Student: The target is a type II toxin-antitoxin system RelE/ParE family toxin: MRIFKTKDFDKDASGNGVPDNALVEAARRAEAGLLDAELGKFLIKQRIARTRSGRSRGFRAIAVFRKNDLAVFVHLFGKNEKSSLSPAEEGTFREAAKIIAALPQDKIAALVAAGEWIEVEQ

The starting nanobody, numbered sequentially, is: QVQLQESGGGLVQAGGSLRLSCAASGSIPIPVEMGWYRQAPGKQRELVAHSDKDGKDKYADSVKGRFTISRDNAKNTVYLQMNSLKPEDTAVYYCNALTAFPKNPLGEYWGQGTQVTVSS

The two are predicted to dock like this:
């Protein structure tokens, strides 16, 4: 399974000290069938596993997920907040998830080359 | 709302040339990728060519050497120069764009299509 971040997600994750290995762990839980929530076809919410440092107030991520294929992290938000997506924005994310889950490899490569997506090393 | 509008289609004799244009209307970021697909009657839609925002181009094998894609990012416009046209190139040609917005992690847009007919 390949793992990606969008450019906007990467900016937010970096600014909040969320490392790539936490995203890998969240994606592995999803691959094992351990989903924190399903928001629509191919769209999931996953808790970001935290350090033992005590600053793990926690983050959650919305990701596009297709088992044995890809995970694309698209939205980061804090555990103690109401969702930062309106119902209309969540609907937009569900439509985007369908497009993303069906992308051919050459379009994925174009997104990475353009810097819109960043592949997460595992 | 983003809309793509194709122009430049029409009827041409085999061996002739056409230039297709596609402009995005509305306020959009520079698309990650713009391109052209075609669909002949009874066939599936197929890639003809696409160009990313850095000018890296890809072509279907059937059109390599005959077709040239180009982009004008300032106008959010993509062009397809079609030379040495064959009857097999007869199809509806569709413009496609792939882009991201704030609060929309990925959008894909299609034009209405323009007919290209190549007569023997």
């Amino acid at each position: 399974m390949r793992i990606f971040k969008t450019k906007d997600f990467d900016k937010d994750a970096s600014g909040n000290g969320v490392p790539d290995n936490a995203l890998v762990e969240a994606a592995r839980r999803a691959e094992a069938g351990l989903l924190d929530a399903e928001l629509g076809k191919f769209l999931i919410k996953q808790r970001i596993a935290r350090t033992r440092s005590g600053r793990s107030r926690g983050f959650r991520a919305i990701a596009v997920f297709r088992k044995n294929d890809l995970a694309v992290f698209v939205h980061l938000f804090g555990k103690n907040e109401k969702s930062s997506l309106s119902p209309a924005e969540e609907g937009t994310f569900r439509e985007a998830a369908k497009i993303i889950a069906a992308l051919p490899q050459d379009k994925i490569a174009a997104l990475v080359a353009a810097g819109e997506w960043i592949e997460v090393e595992q | 709302q983003v809309q793509l509008q194709e122009s430049g289609g029409g009827l041409v004799q085999a061996g002739g040339s056409l230039r297709l244009s596609c402009a995005a209307s509305g306020s959009i970021p520079i698309p990650v990728e713009m391109g052209w697909y075609r669909q002949a009657p009874g066939k599936q839609r197929e890639l003809v060519a696409h160009s990313d925002k850095d000018g890296k181009d890809k072509y279907a094998d059937s059109v390599k050497g005959r077709f040239t894609i180009s982009r004008d990012n300032a106008k959010n416009t993509v062009y397809l120069q079609m030379n040495s046209l064959k009857p097999e190139d007869t199809a509806v040609y569709y413009c496609n764009a792939l882009t991201a917005f704030p609060k929309n992690p990925l959008g894909e847009y299609w034009g209405q299509g323009t007919q290209v007919t190549v007569s023997s």

Every effect on binding described here, like every structure, comes from prediction rather than laboratory measurement.

Binder Val32 rests against target Ala110 and Leu111, and binder Lys103 against target Glu89. After V32A+K103F, is the binder predicted to attach better?

Tutor: No, far less well. No reliable pose emerges, so there are no new contacts to read, and neither mutation can be blamed alone.

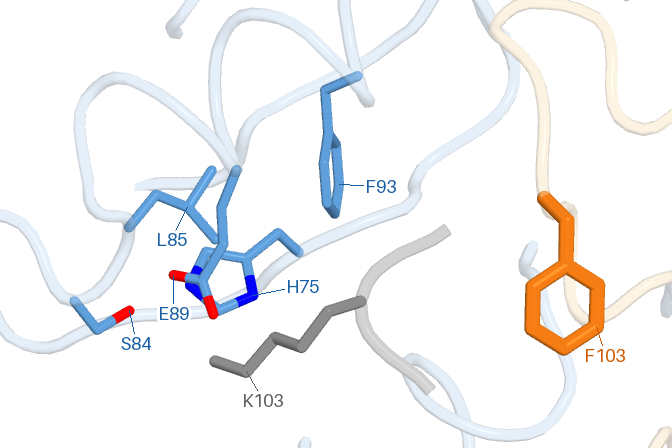
K103F overlaid on the starting pose near target Glu89 and Phe93, with the old side chain gray, the new orange and target residues blue. Only one of the repeated predictions is pictured each time, with dashes for its possible hydrogen bonds; some don't hold up in repeat predictions, and the text doesn't count them.

Student: Binder Gly107 only grazes target Ile99. Is predicted binding better with V32A+G107Y?

Tutor: No, far worse. Binder Ala32 keeps target Leu111 but loses Ala110, and the tyrosine finds no steady partner. Reduced hydrophobic packing, or bulk replacing a flexible glycine, could be responsible.

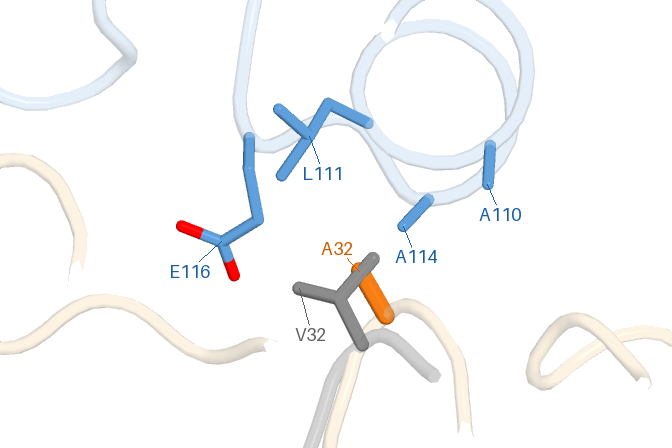
V32A beside target Ala110, Leu111 and Ala114.

Student: Binder Pro105, in CDR3, sits against target Val74, Phe93 and Ala96. Does V32K+P105I weaken or strengthen the modelled grip?

Tutor: It weakens it greatly, leaving no dependable pose. A charged lysine probably suits the nonpolar target patch at Ala110 and Leu111 poorly, though the isoleucine may contribute.

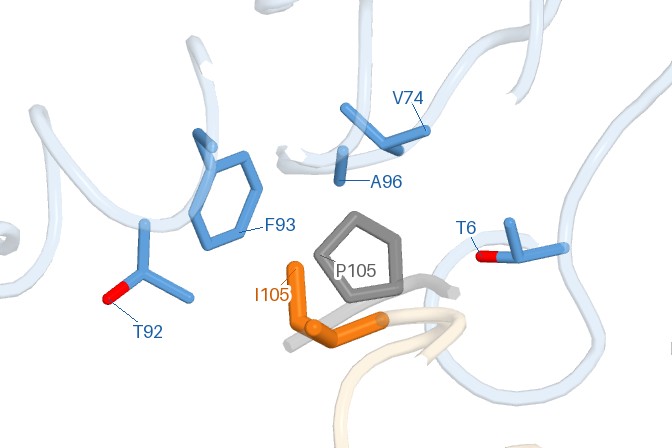
P105I overlaid on the starting pose near target Val74, Phe93 and Ala96.

Student: At those same positions, is V32A+P105L expected to make the binder attach better?

Tutor: No, less well. Binder Ala32 touches only target Leu111, and the new leucine meets target Thr92 instead of the proline's partners. Hydrogen bonds to target Asp106 and Lys107 vanish, and these losses may outweigh new contacts with Asp8 and Glu116.

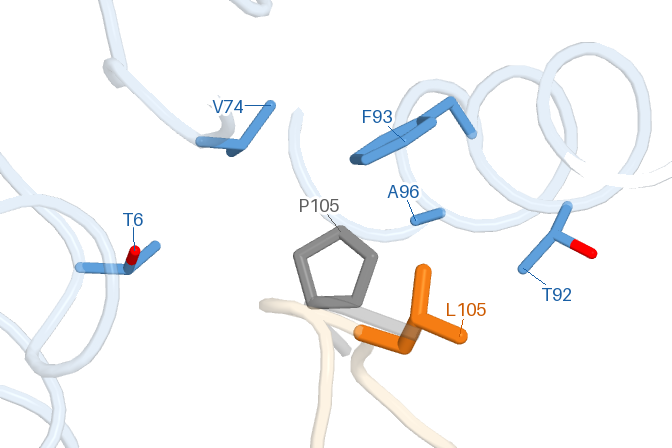
P105L among target Val74, Thr92 and Phe93.

Student: Binder Asp54, in CDR2, scarcely reaches target Ala113. Is computed binding better with D54N+P105L?

Tutor: Yes, better, and this mutant becomes the reference. Binder Asn54 hydrogen-bonds to the backbone of target Ala113, plausibly because an amide can donate a hydrogen bond where aspartate cannot. The leucine again meets target Thr92, with nearby loop residues reaching target Asp8 and Glu116. Since the previous mutant shares P105L, their difference lies in keeping binder Val32, gaining Asn54, or both.

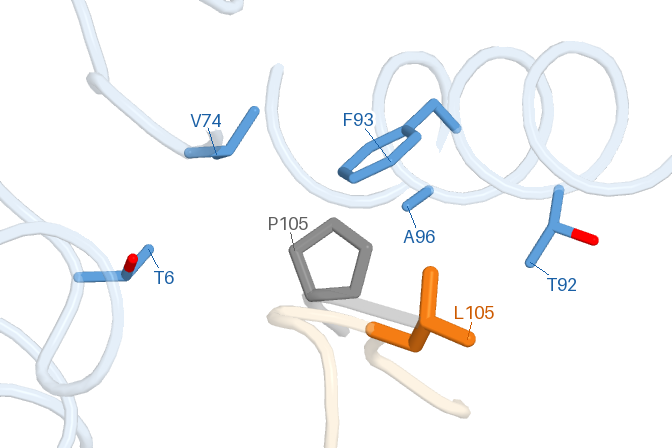
P105L near target Thr92, Phe93 and Ala96.

Student: Binder Ala100 now touches target Glu116, and the backbone of binder Lys103 hydrogen-bonds to target Asp8. Does A100S+K103Y improve predicted attachment?

Tutor: No, it becomes much poorer. The serine adds a hydrogen bond to target Glu116, but the tyrosine holds no lasting contact. Losing the bond to target Asp8 may matter, as may placing a polar hydroxyl in the interface.

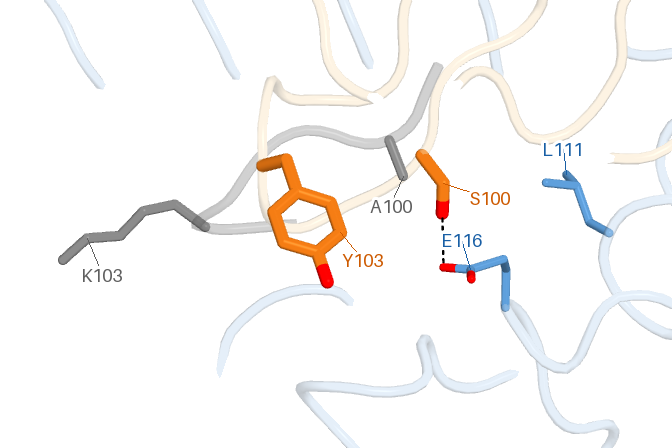
A100S+K103Y near target Leu111 and Glu116, with the old binder overlaid on the new pose.

Student: Binder Asn54 bonds to target Ala113, while binder Gly107 brushes target Ile99. Does N54L+G107V weaken or strengthen the expected grip?

Tutor: It weakens it sharply, and the binder cannot be placed with confidence. Contacts offer no explanation, though branched valine might restrict a loop shape that glycine allows.

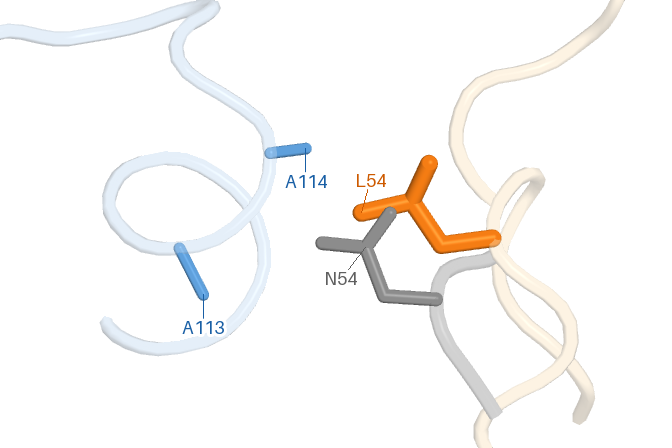
N54L beside target Ala113 and Ala114.

Student: Is modelled binding better with smaller replacements there, N54V+G107A?

Tutor: No, about the same, so the reference stays. The valine lies against target Ala113, the alanine still just brushes target Ile99, and binder Asp52 gains contact with target Ala110. The hydrogen bond seems replaceable, and the loop apparently has room for a methyl group.

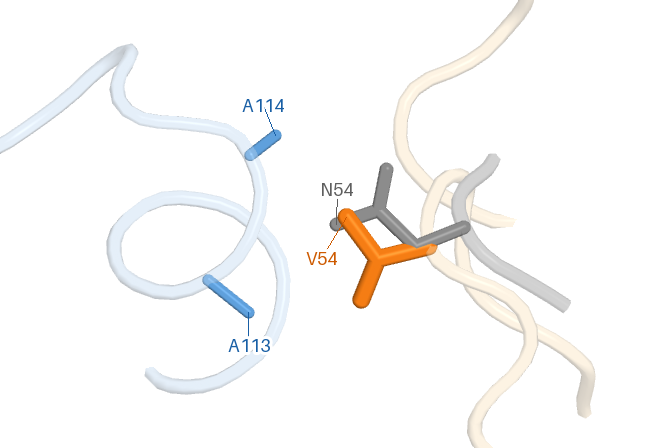
N54V beside target Ala113 and Ala114.

Student: Binder Asn104 hydrogen-bonds to target Thr6 and the Val74 backbone, and binder Leu106 contacts target Ile99, Ile100 and Leu111. After N104S+L106I, is the binder predicted to attach better?

Tutor: Yes, it attaches better, and this becomes the reference. The serine keeps both bonds and adds one from its backbone to target Asp8. The isoleucine retains target Ile99 and Ile100 but not Leu111, while binder Leu105 gains target Phe93. A smaller polar residue may seat the loop better against the target's strands, though either mutation could account for the gain.

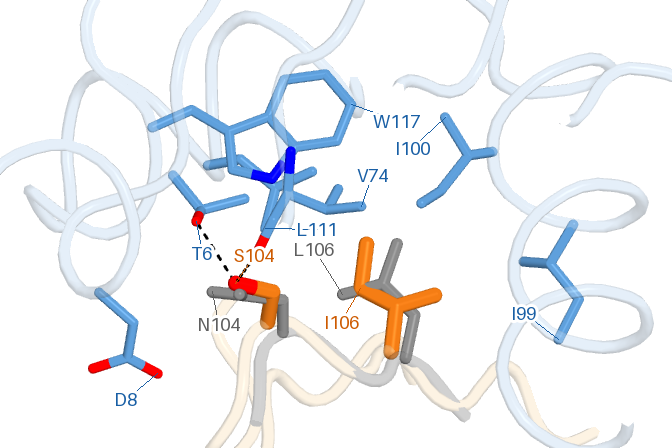
N104S+L106I with target Thr6, Asp8, Val74, Ile99 and Ile100.

Student: Binder Lys103 bonds through its backbone to target Asp8, and binder Glu108 forms a salt bridge with target Lys107. Is predicted binding better with K103Y+E108D?

Tutor: No, about the same. Both interactions survive, probably because the backbone bond needs no particular side chain and aspartate keeps the negative charge. Elsewhere, a salt bridge to target Glu116 appears, while the bridge to Asp106 and the bond to Ala113 disappear.

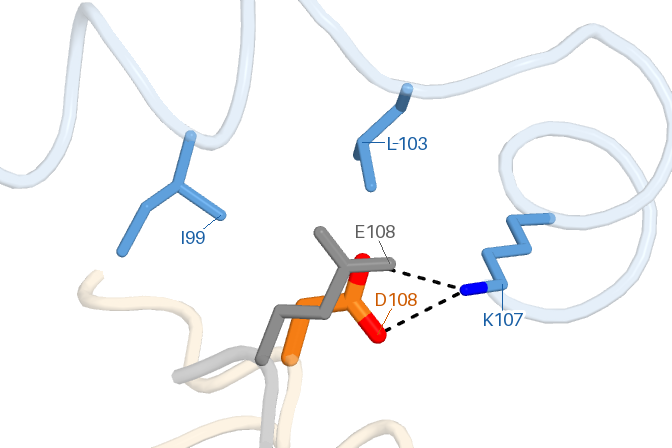
E108D near target Ile99, Leu103 and Lys107.

Student: Binder Lys56, in CDR2, has no regular partner on the target. Does K56I+E108D weaken or strengthen the computed grip?

Tutor: Neither, it is essentially unchanged. The isoleucine also makes no steady contact, and the aspartate still pairs with target Lys107, suggesting that this bridge tolerates a shorter side chain.

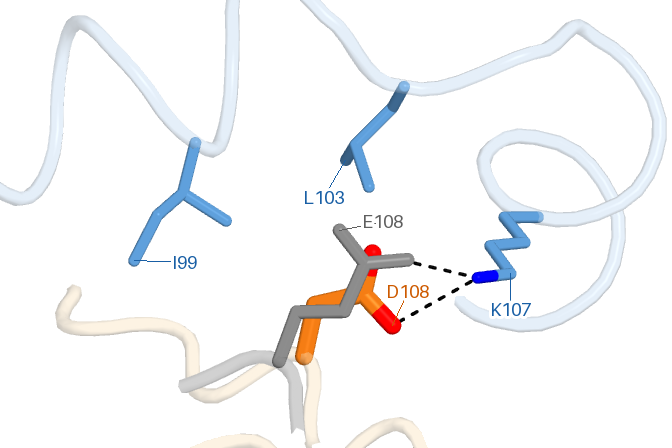
E108D with target Leu103 and Lys107.

Student: Binder Val32 now lies against target Leu111 and Ala114, and binder Ala100 against target Glu116. Is attachment expected to improve after V32A+A100S?

Tutor: No, it is far weaker. The new alanine hardly reaches target Ala110, Leu111 and Ala114, while the serine again hydrogen-bonds to target Glu116. That bond may fail to repay the lost packing, or the serine may itself be costly.

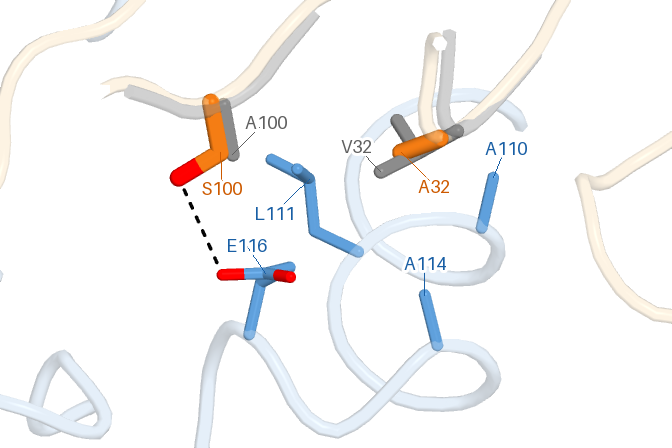
V32A+A100S near target Leu111, Ala114 and Glu116.

Student: Binder Glu33, in CDR1, leans on target Ala110. Is modelled binding better with E33V+E108D?

Tutor: No, about the same. The valine only skims target Lys107 and Ala110, and the aspartate keeps its salt bridge. Binder Glu33 therefore seems to contribute little in this reference.

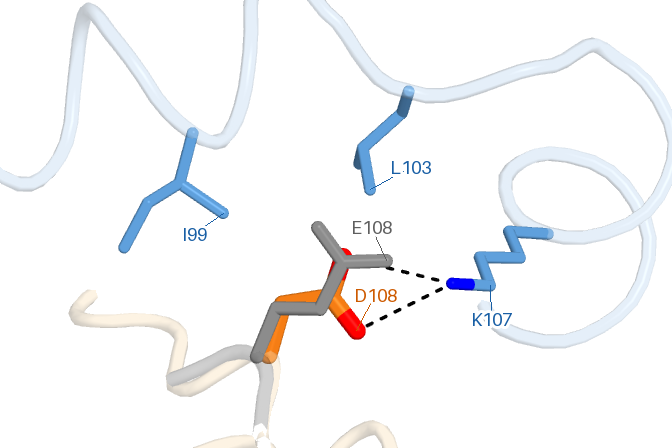
E108D beside target Ile99 and Lys107.

Student: Binder Asp52, in CDR2, makes only glancing contact with target Ala110 and Ala113. Does D52T+E108D weaken or strengthen the predicted grip?

Tutor: Neither, it stays much the same. The threonine has no consistent partner, and the bridge to target Lys107 persists. Binder Asn54 loses its hydrogen bond, again suggesting that this bond is dispensable.

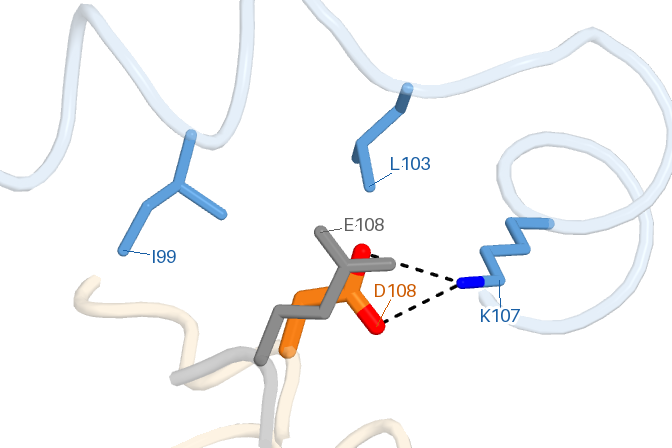
E108D alongside target Ile99, Leu103 and Lys107.

Student: Binder Ile28, in CDR1, lacks a steady contact, whereas binder Glu33 touches target Ala110. After I28S+E33V, is the binder predicted to attach better?

Tutor: No, about as before. The serine remains unengaged, and the new valine rests on target Ala110. Binder Val32 trades target Leu111 and Ala114 for Glu116, while binder framework residue Tyr37 gains target Asp106 and Lys107, so gains and losses may balance.

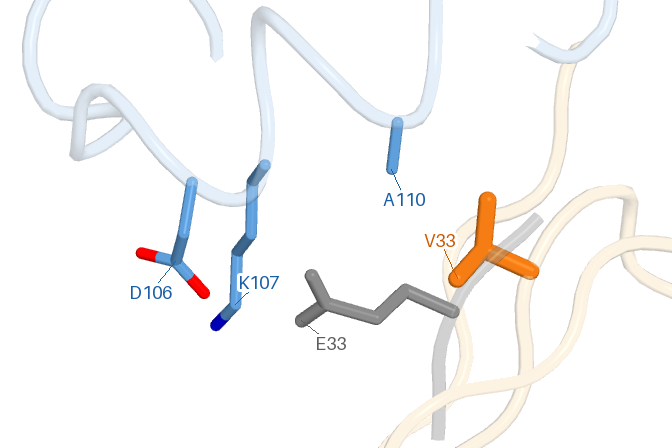
E33V near target Asp106, Lys107 and Ala110.

Student: Binder Lys103 holds its backbone bond to target Asp8, and binder Gly107 grazes target Ile99. Is computed binding better with K103Y+G107Y?

Tutor: No, far worse. Binder Tyr103 hydrogen-bonds to target Glu89 and touches Thr92 and Phe93, and binder Tyr107 also meets target Thr92. However, position 103 loses its bond to target Asp8, and binder Lys53 approaches the like-charged target Lys7. Since K103Y is tolerated alongside E108D, the likelier cause is G107Y, or the two rings together, displacing the loop.

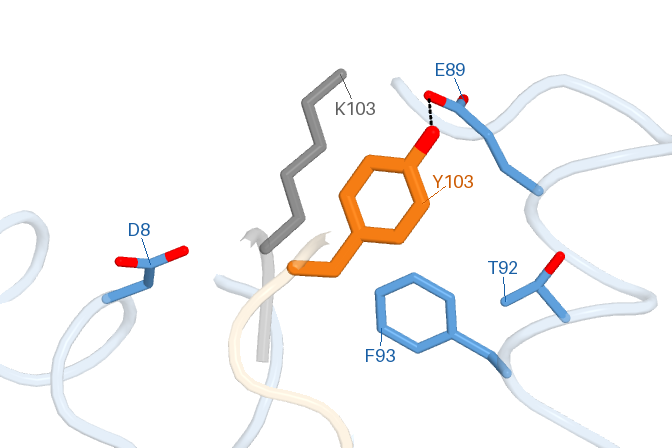
K103Y among target Asp8, Glu89, Thr92 and Phe93.

Student: Which design comes out best overall?

Tutor: The one carrying D54N+N104S+P105L+L106I, with a confidently modelled interface and predicted binding far better than the start: QVQLQESGGGLVQAGGSLRLSCAASGSIPIPVEMGWYRQAPGKQRELVAHSDKNGKDKYADSVKGRFTISRDNAKNTVYLQMNSLKPEDTAVYYCNALTAFPKSLIGEYWGQGTQVTVSS

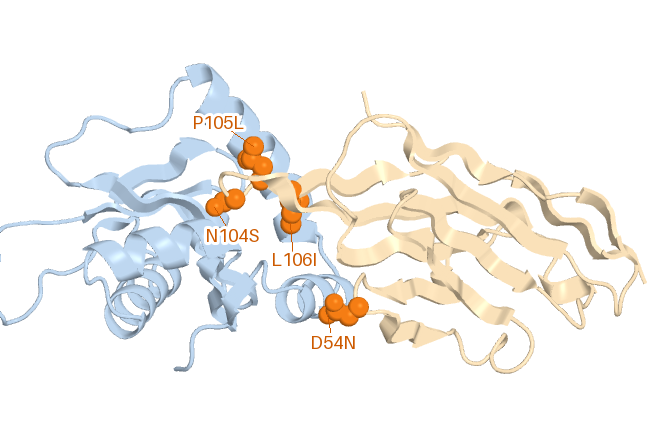
The final complex, with the target pale blue, the binder pale orange and the changed side chains as orange spheres.

Student: What does this target want from a binder?

Tutor: The predictions favor a CDR3 with a polar stretch followed by a hydrophobic one. The backbones of binder Lys103 and Ser104 bond to target Asp8, and that small serine also engages target Thr6 and Val74. Aliphatic binder Leu105 and Ile106 then cover the target's helical residues Thr92, Phe93, Ile99 and Ile100.

Around target Leu111, they favor the nonpolar bulk of binder Val32 and Leu98. Target Lys107 takes a hydrogen bond from binder Asn96 and either acidic residue at binder position 108. Binder Lys58 pairs with target Asp106, though one mutant loses that bridge without evident cost. Binder positions 28, 33, 52 and 56 tolerate the replacements tried, and 54 accepts asparagine or valine.

The predictions disfavor mutants with alanine or lysine at binder position 32, serine at 100, or valine or tyrosine at 107, where glycine or alanine fits. They also disfavor those in which an aromatic residue at 103 lacks the backbone bond to target Asp8. Because every mutant pairs two mutations, these preferences for single positions remain inferences.